# Side-chain replacements in a minibinder against an archaeal acetyltransferase

The target was ribosomal protein S18-alanine N-acetyltransferase from a Candidatus Bathyarchaeota archaeon, possibly one domain of it: MEFRIRRATFEDLNSLVEIEAECFTDEAFTKNQLEYCLKSSDFVSLVALVDEKIVGFIIGSIEILGNETAGHVYTLDIMKEYRKKGFGGKLLDSFESILVEKGVRTVYLEVRVDNIPARRLYSKHGYRPFKTLKDYYEPKVDAVMLRKFLRP

The starting minibinder had 65 residues: METHFEKFLKEFKKLLKENGLNLSKEDLKEIRKEFRKLFFRMFTSDGSLIYAFMLIMIDEYKERK

This is the structural model for those sequences.
């Protein structure tokens, strides 16, 4: 089993659509939205491959916040049969390494308060609670913003 | 107190009108559902990228005609 990570390309679009539909079903990003992420320089998108098959991906951005630039993770998707193998963490590490190369020292993301598996993954990788977003989506649906300080 | 979702939904409805989309009451219900799905997936504090996705949604509605 050979594992590697590379930048996503437009030719990956249909694979990303399939993985996204598996992970999110009715809430999946549309093909047009994923295409925008792959074409726009605002995004840093990576794919994880096992034996040259795309099994997961991460999409994030580099954003200007006040007088700083910061990273922002929008989604981290792993095919069901490839979960619990550390691939999500490896995608996250590779994303962060690209951000460090670009001089970025801070990464943010938001996660539902009740998404315990995602919060455990991010906590294990050094993300810490920064701010609670009360009723962010609708009444009683809170999010927590997590933050990690990156080291060169 | 208005939720963060309701603030951005108002902005999306404004963009729809500015782009010449005359929407029925049924269309607005469907648009609210679709916008909630996008908003659930977007976790940006500055909101700039959600506006790009709003424009993509508007183009998708125009294609449906």
């Amino acid at each position: 089993m050979e594992f590697r990570i590379r930048r996503a390309t437009f030719e990956d679009l249909n694979s990303l659509v399939e993985i996204e539909a598996e992970c999110f079903t009715d809430e999946a990003f549309t093909k047009n939205q994923l295409e925008y992420c792959l074409k726009s320089s605002d995004f840093v998108s990576l794919v994880a491959l096992v034996d040259e098959k795309i099994v997961g991906f991460i999409i994030g951005s580099i954003e200007i916040l006040g007088n700083e630039t910061a990273g922002h993770v929008y989604t981290l998707d792993i095919m069901k049969e490839y979960r619990k193998k550390g691939f999500g963490g490896k995608l996250l590490d590779s994303f962060e390494s690209i951000l460090v190369e670009k001089g970025v020292r801070t990464v943010y993301l938001e996660v539902r308060v009740d998404n315990i598996p995602a919060r455990r993954l991010y906590s294990k990788h050094g993300y810490r609670p920064f701010k609670t977003l009360k009723d962010y989506y609708e009444p009683k649906v809170d999010a927590v913003m997590l933050r990690k300080f990156l080291r060169p | 107190m208005e939720t963060h979702f309701e603030k951005f939904l108002k902005e999306f409805k404004k963009l729809l009108k500015e782009n010449g989309l005359n929407l029925s009451k049924e269309d607005l219900k469907e648009i609210r559902k679709e916008f909630r799905k996008l908003f659930f997936r977007m976790f940006t504090s500055d909101g700039s990228l959600i506006y790009a996705f709003m424009l993509i949604m508007i183009d998708e509605y125009k294609e449906r005609k």

The site on the target mixed aromatic residues (Phe24, Phe29, Tyr36, Phe43, Tyr74, Tyr136, Tyr137) with acidic ones (Glu20, Asp26, Glu27, Glu63, Glu110, Glu138). The binder met it mainly with helix 2, helix 3 and the loop between them.

Nothing was measured experimentally, so all structures and binding effects here are computed predictions. Each mutant was made from, and compared with, the best design so far, called the reference.

## 1. R36Q

With R36Q, in helix 2, computed binding went down. The binder's Arg36 had formed a salt bridge with target Glu138, and the mutant could not be placed on the target reliably. Glutamine is shorter and neutral, so losing the charge pair was a plausible cause.

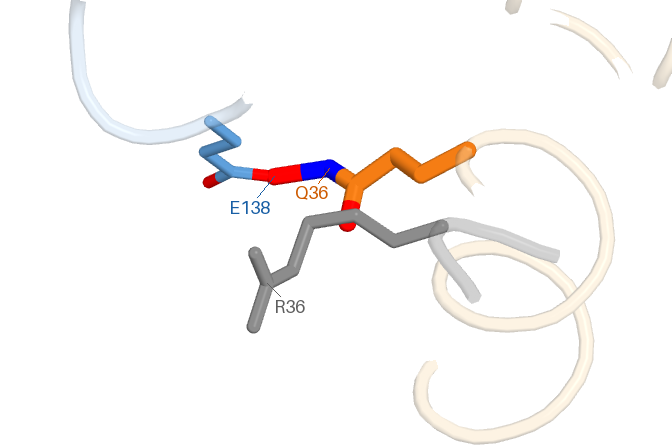
R36Q beside target Glu138, with the old side chain gray, the new one orange and target residues blue. Throughout, dashed lines are the polar contacts of just the one model drawn; only those that persist from model to model count as bonds in the text.

## 2. F40Q

F40Q, also in helix 2, was predicted to be tolerated, with no real gain, so the reference stayed. The binder's Phe40 had rested against target Tyr137, whereas glutamine only grazed Glu27 and Tyr137. Binder Phe5 lost its contact with Tyr137 too. Apparently the aromatic ring at position 40 contributed little overall.

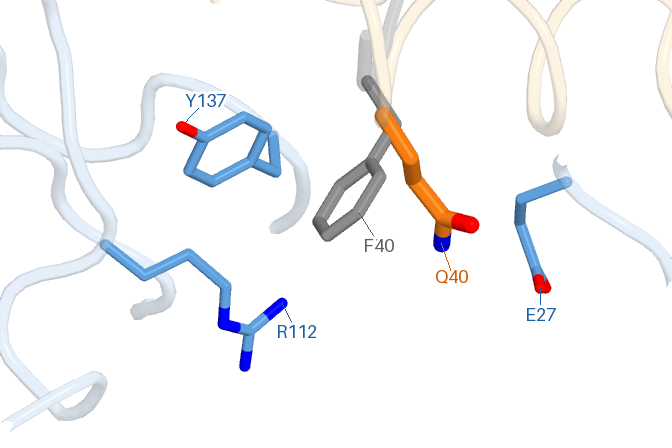
F40Q with target Glu27, Arg112 and Tyr137.

## 3. F43G

The loop replacement F43G was superior by the score and became the reference. The binder's Phe43 had packed against target Glu110 and Tyr137, with a backbone hydrogen bond to His72. Glycine merely brushed Tyr136. Binder His4 also lost contact with Tyr136, as did Phe5 and Phe39 with Tyr137.

In exchange, binder Thr44 hydrogen-bonded to target Glu110 and packed against both Glu110 and Tyr136. Glycine's small size and backbone freedom may have let the loop settle into a better fit.

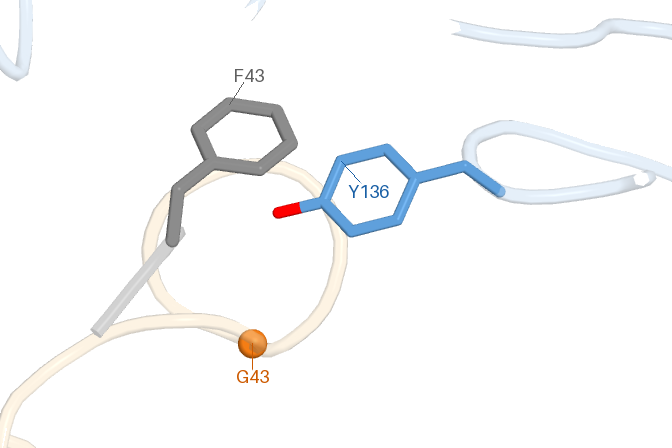
F43G near target Tyr136, with the old binder laid onto the new pose.

## 4. H4K

H4K, in helix 1, raised predicted affinity and was carried forward alongside F43G. Neither histidine nor lysine held a steady target contact here, although binder Arg41 gained packing against target Glu27. Extra positive charge might suit this acidic site, but no direct contact at position 4 explained the gain.

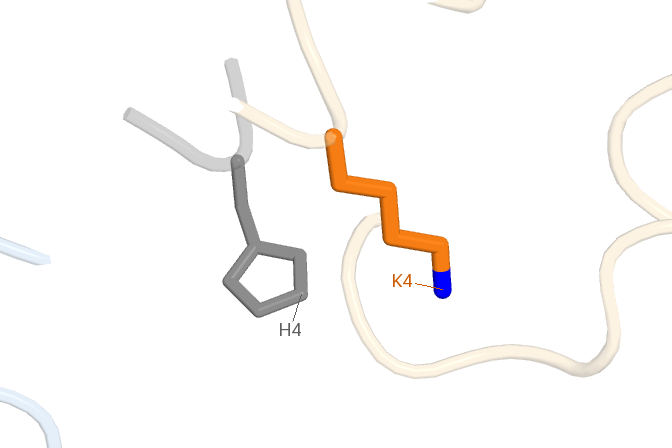
H4K, with no target residue close enough to be drawn.

## 5. R41F

Predicted affinity fell sharply with R41F, in helix 2. The binder's Arg41 had made a salt bridge with target Glu20 and hydrogen bonds to Thr75 and the Glu27 backbone, while lying against Phe24, Glu27 and Phe29. No trustworthy binding mode emerged for the mutant. Phenylalanine could suit the aromatic neighbors in principle, but it has neither the charge nor the hydrogen-bond donors for the polar ones.

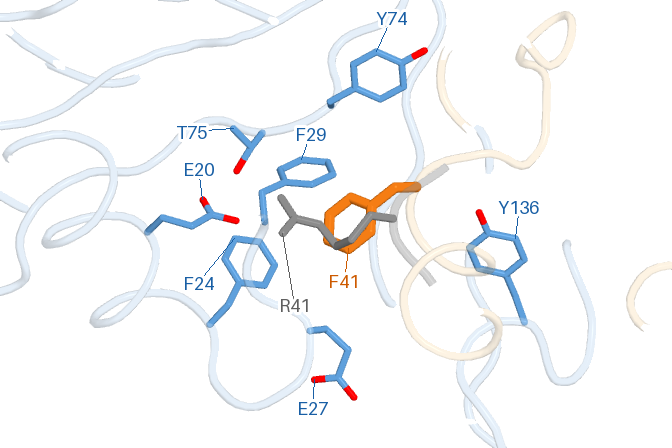
R41F laid onto the earlier design's pose, among target Glu20, Phe24, Glu27, Phe29, Tyr74, Thr75 and Tyr136.

## 6. D46H

D46H, in the loop, was inferior by the score. Histidine kept the backbone hydrogen bond that binder Asp46 had made to target Glu63, but no longer packed against that residue. Binder Ser45 lost its hydrogen bond to target Tyr74, while Phe53 gained contact with target Cys37. Removing an acid beside a glutamate might have been expected to help, so loop shape probably mattered more than charge.

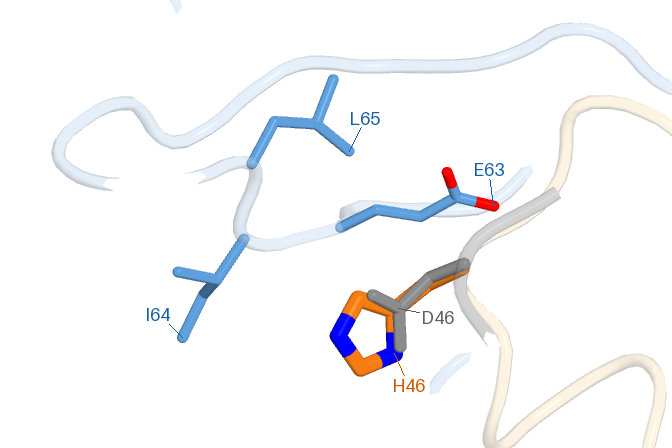
D46H with target Glu63, Ile64 and Leu65.

## 7. F39I

F39I, in helix 2, was predicted to be very damaging. Both side chains made only glancing contact with target Tyr136, and the one loss elsewhere was binder Glu60's packing against target Thr30. That hardly explained so large a drop. Phenylalanine may have supported the binder's own fold in a way that β-branched isoleucine could not.

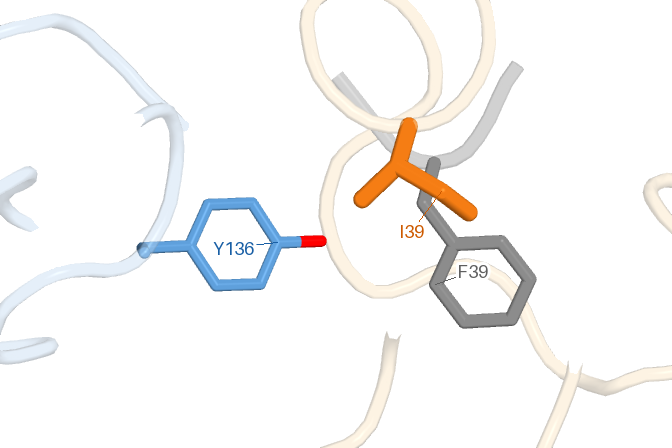
F39I next to target Tyr136.

## 8. F53Y

F53Y, in helix 3, sent computed binding far down. The binder's Phe53 had nestled among target Phe29, Gln33, Tyr36 and Phe43, and with tyrosine the position of the binder became uncertain. The only addition was a hydroxyl, which suggested that this largely aromatic pocket lacked either room or a hydrogen-bond partner for it.

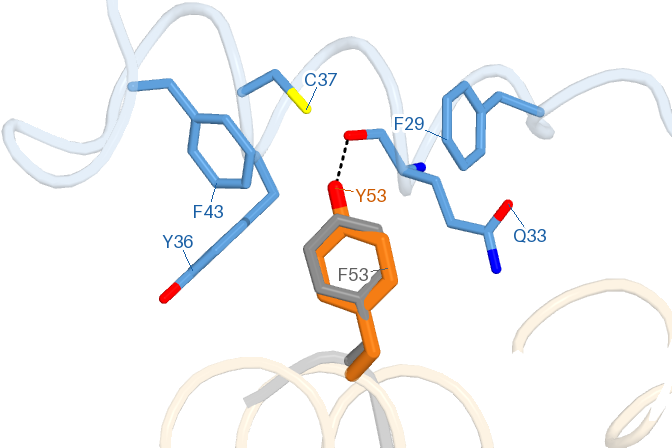
F53Y among target Phe29, Gln33, Tyr36, Cys37 and Phe43.

## 9. R41W

The R41W mutant was far inferior by the score. As with phenylalanine at this helix 2 position, the model found no dependable arrangement of the complex. Tryptophan can donate a hydrogen bond, but it is bulky and neutral. It probably could not replace arginine's pairing with target Glu20 or its reach to Thr75 and the Glu27 backbone.

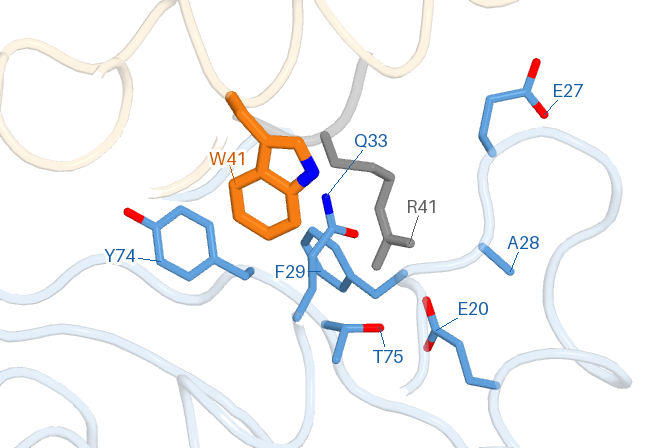
R41W laid onto the earlier design's pose, among target Glu20, Glu27, Ala28, Phe29, Gln33, Tyr74 and Thr75.

## 10. R41K

R41K lowered predicted affinity, though less than the aromatic replacements had. Lysine preserved the salt bridge with target Glu20, the hydrogen bond to Thr75 and the packing against Phe24 and Phe29. It lost both the packing and the backbone hydrogen bond at Glu27. Positive charge on a long chain thus seemed to do much of the job, with arginine's broader guanidinium group supplying the rest.

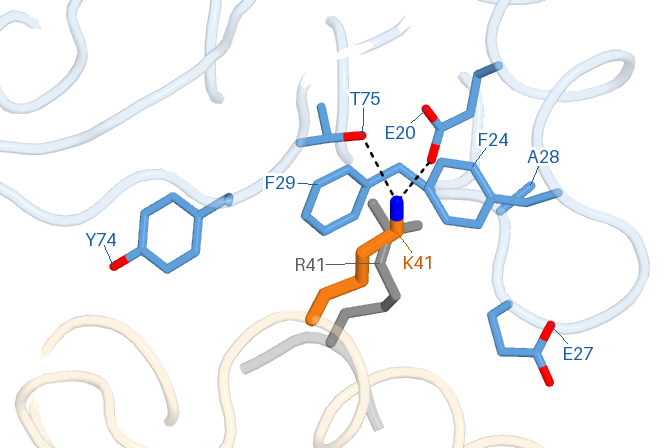
R41K among target Glu20, Phe24, Glu27, Ala28, Phe29, Tyr74 and Thr75.

## 11. I56R

For I56R, in helix 3, computed binding went down steeply. The binder's Ile56 had fitted against target Asn32, Gln33 and Tyr36. Arginine retained only Tyr36 and brought its charge close to target Lys39. Poorer packing and local repulsion probably both counted, however acidic the rest of the site was.

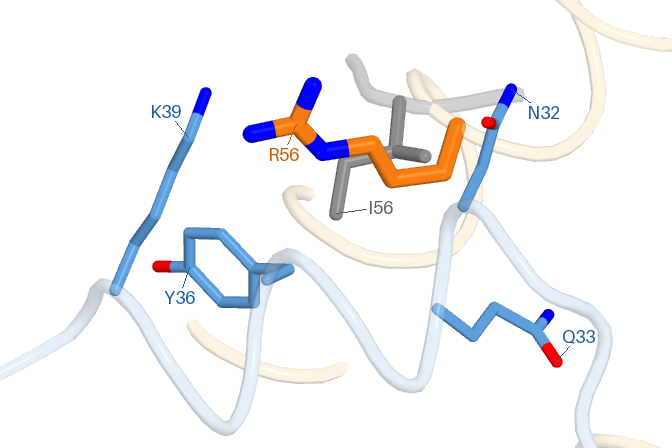
I56R with target Asn32, Gln33, Tyr36 and Lys39.

## 12. F53I

F53I brought a large fall in predicted affinity. Isoleucine still touched target Gln33 and Tyr36 but did not reach Phe29 or Phe43. Binder Leu49 gained packing against target Tyr74, while the Arg36 salt bridge to target Glu138 and the hydrogen bonds from binder Ser45 and Asp46 disappeared. Taken with the tyrosine result, this suggested a pocket closely matched to phenylalanine, which hydrophobicity alone did not satisfy.

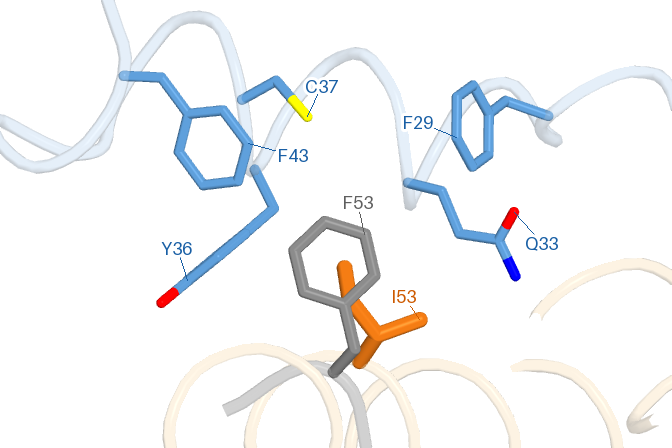
F53I among target Phe29, Gln33, Tyr36, Cys37 and Phe43.

## 13. I56S

I56S was predicted to be highly damaging. Serine only skimmed target Asn32 and Gln33 and lost Tyr36. Binder Glu60 gave up its hydrogen bond to Asn32, and Arg41 its packing against Glu27. Binder Arg32 gained a salt bridge to target Glu138, but binder Glu6 also drew near that acid. Since both a long and a short polar residue did poorly, position 56 appeared to need compact hydrophobic bulk.

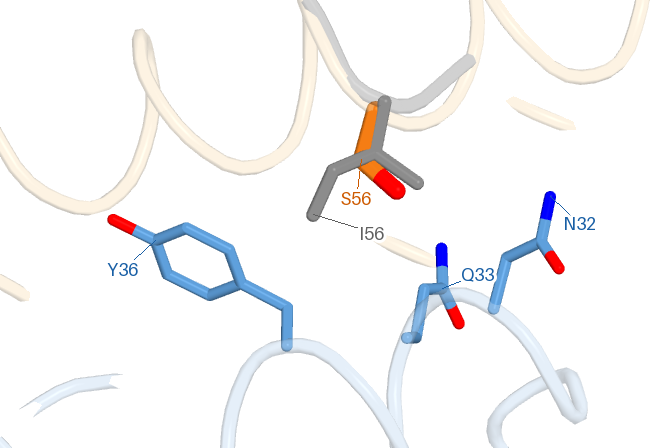
I56S with target Asn32, Gln33 and Tyr36.

## 14. S45D

The loop mutant S45D proved much inferior by the score. The binder's Ser45 had packed against and hydrogen-bonded to target Tyr74. Aspartate kept the hydrogen bond but lost the packing and placed a negative charge near target Glu63. Neighboring binder Asp46 lost its hold on Glu63, consistent with repulsion pushing the loop away.

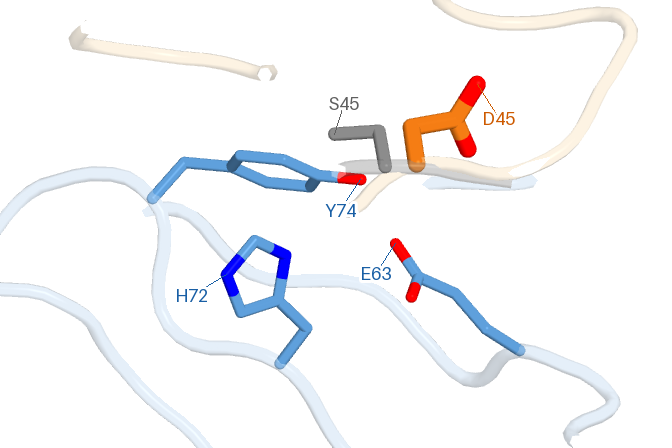
S45D with target Glu63, His72 and Tyr74.

## 15. F40L

F40L, in helix 2, was predicted to be advantageous and joined H4K and F43G in the reference. Leucine packed against target Glu27 and Tyr137, just as phenylalanine had by this stage. Binder Phe39 gained a backbone hydrogen bond to target Tyr136, and Leu49 gained contact with target Asp42, while Arg36, Met42 and Ser45 each lost some packing.

A smaller hydrophobic residue may have kept the useful contacts while letting the helix settle. Glutamine had largely given up that packing and brought no gain, though it was tested on an earlier reference.

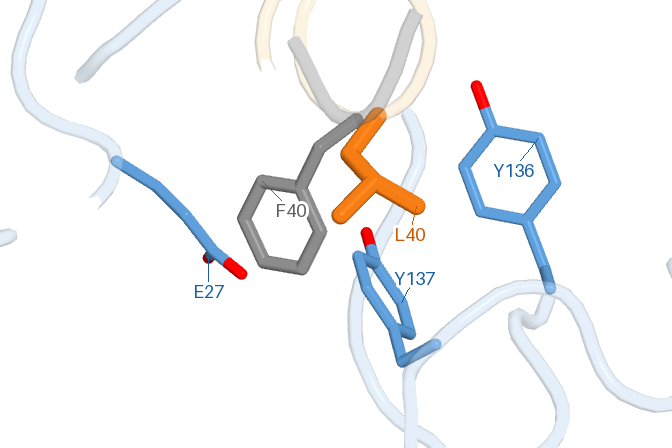
F40L with target Glu27, Tyr136 and Tyr137.

## 16. K7E

With K7E, in helix 1, predicted affinity fell. Neither residue touched the target consistently, and the only contact change was a new hydrogen bond from binder Lys37 to the target's Asp26 backbone, which did not explain the loss. Together with H4K, the result hinted that positive charge on helix 1 helped at a distance.

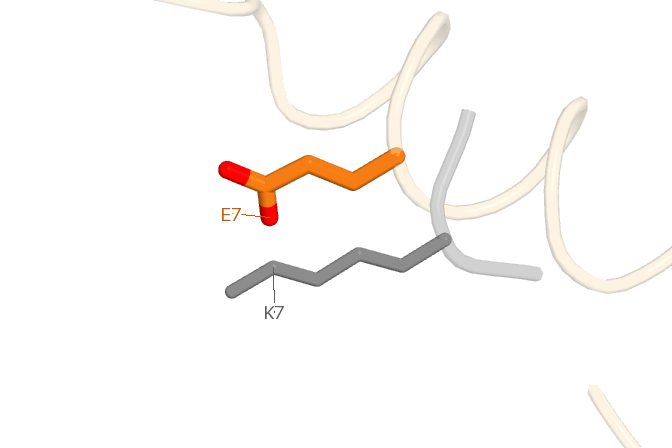
K7E, with no target residue near enough to be shown.

## 17. D46E

D46E drove computed binding down heavily. The longer glutamate lay against target Ile64 and Leu65 and gave up aspartate's packing and backbone hydrogen bond at Glu63. Binder Ser45 again lost its hydrogen bond to target Tyr74, and Glu60 its packing against Asn32, despite added packing by binder Arg36, Phe39 and Met42. As with histidine, a larger side chain seemed to disturb the loop, this time with the charge unchanged.

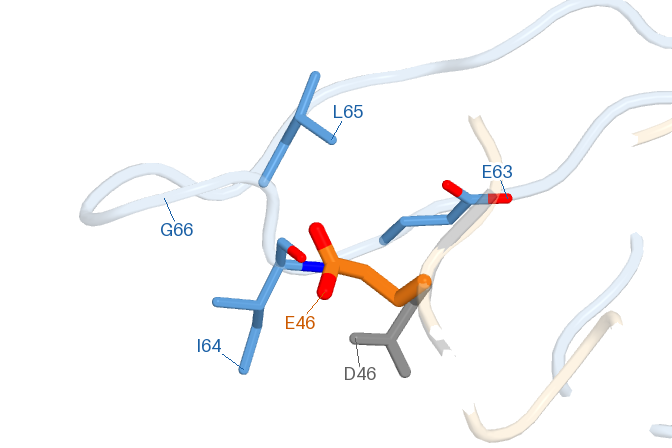
D46E with target Glu63, Ile64, Leu65 and Gly66.

## 18. I58V

I58V, in helix 3, was predicted to be severely damaging. Neither residue had a stable target contact, yet binder Asp46 and Leu49 both came away from target Glu63, while Lys37, Phe39 and Phe53 gained contacts. Removing a methylene group may have altered the binder's internal packing, but the interface changes did not clearly account for the size of the effect.

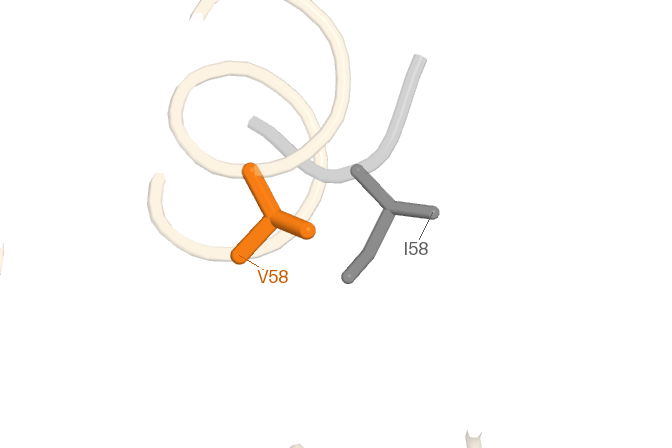
I58V, with no target residue within drawing range.

## The resulting design

The best design was H4K+F40L+F43G, far superior to the start by the score and with a confidently predicted interface: METKFEKFLKEFKKLLKENGLNLSKEDLKEIRKEFRKLFLRMGTSDGSLIYAFMLIMIDEYKERK

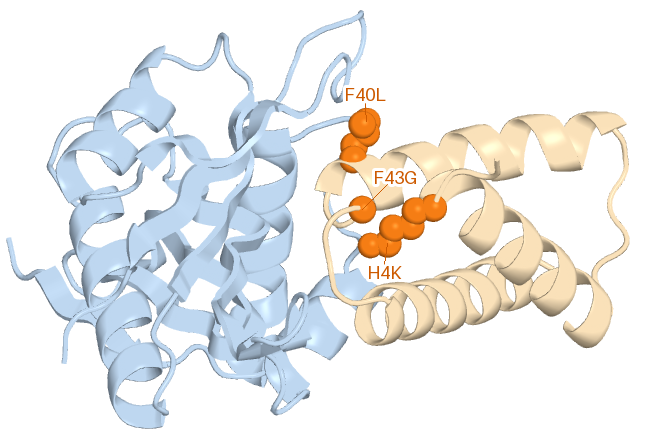
The whole final complex, with the target pale blue, the binder pale orange and the side chains that differ from the start as orange spheres.

## What this target wants from a binder

On helix 2, the predictions favored positive side chains facing the target's acids. Arg41 mattered most, joining Glu20, Thr75 and the Glu27 backbone while lying against Phe24 and Phe29. Lysine was a partial substitute, and aromatics were not. Arg36 paired with Glu138, and the untested Lys37 with Asp26. Leucine did best at position 40, against Glu27 and Tyr137.

In the loop, they favored small residues: Gly43, then Thr44 against target Glu110 and Tyr136, Ser45 against Tyr74, and Asp46 against Glu63. An acid at position 45 and larger residues at 46 were disfavored.

On helix 3, they favored closely fitted hydrophobic side chains: Phe53 among target Phe29, Gln33, Tyr36 and Phe43, and Ile56 against Asn32, Gln33 and Tyr36. Tyrosine or isoleucine at 53 and polar residues at 56 all brought large predicted losses.

Finally, the predictions favored lysines at binder positions 4 and 7 and keeping Phe39 and Ile58. These side chains had little or no target contact, so a residue's absence from the interface did not make it safe to replace.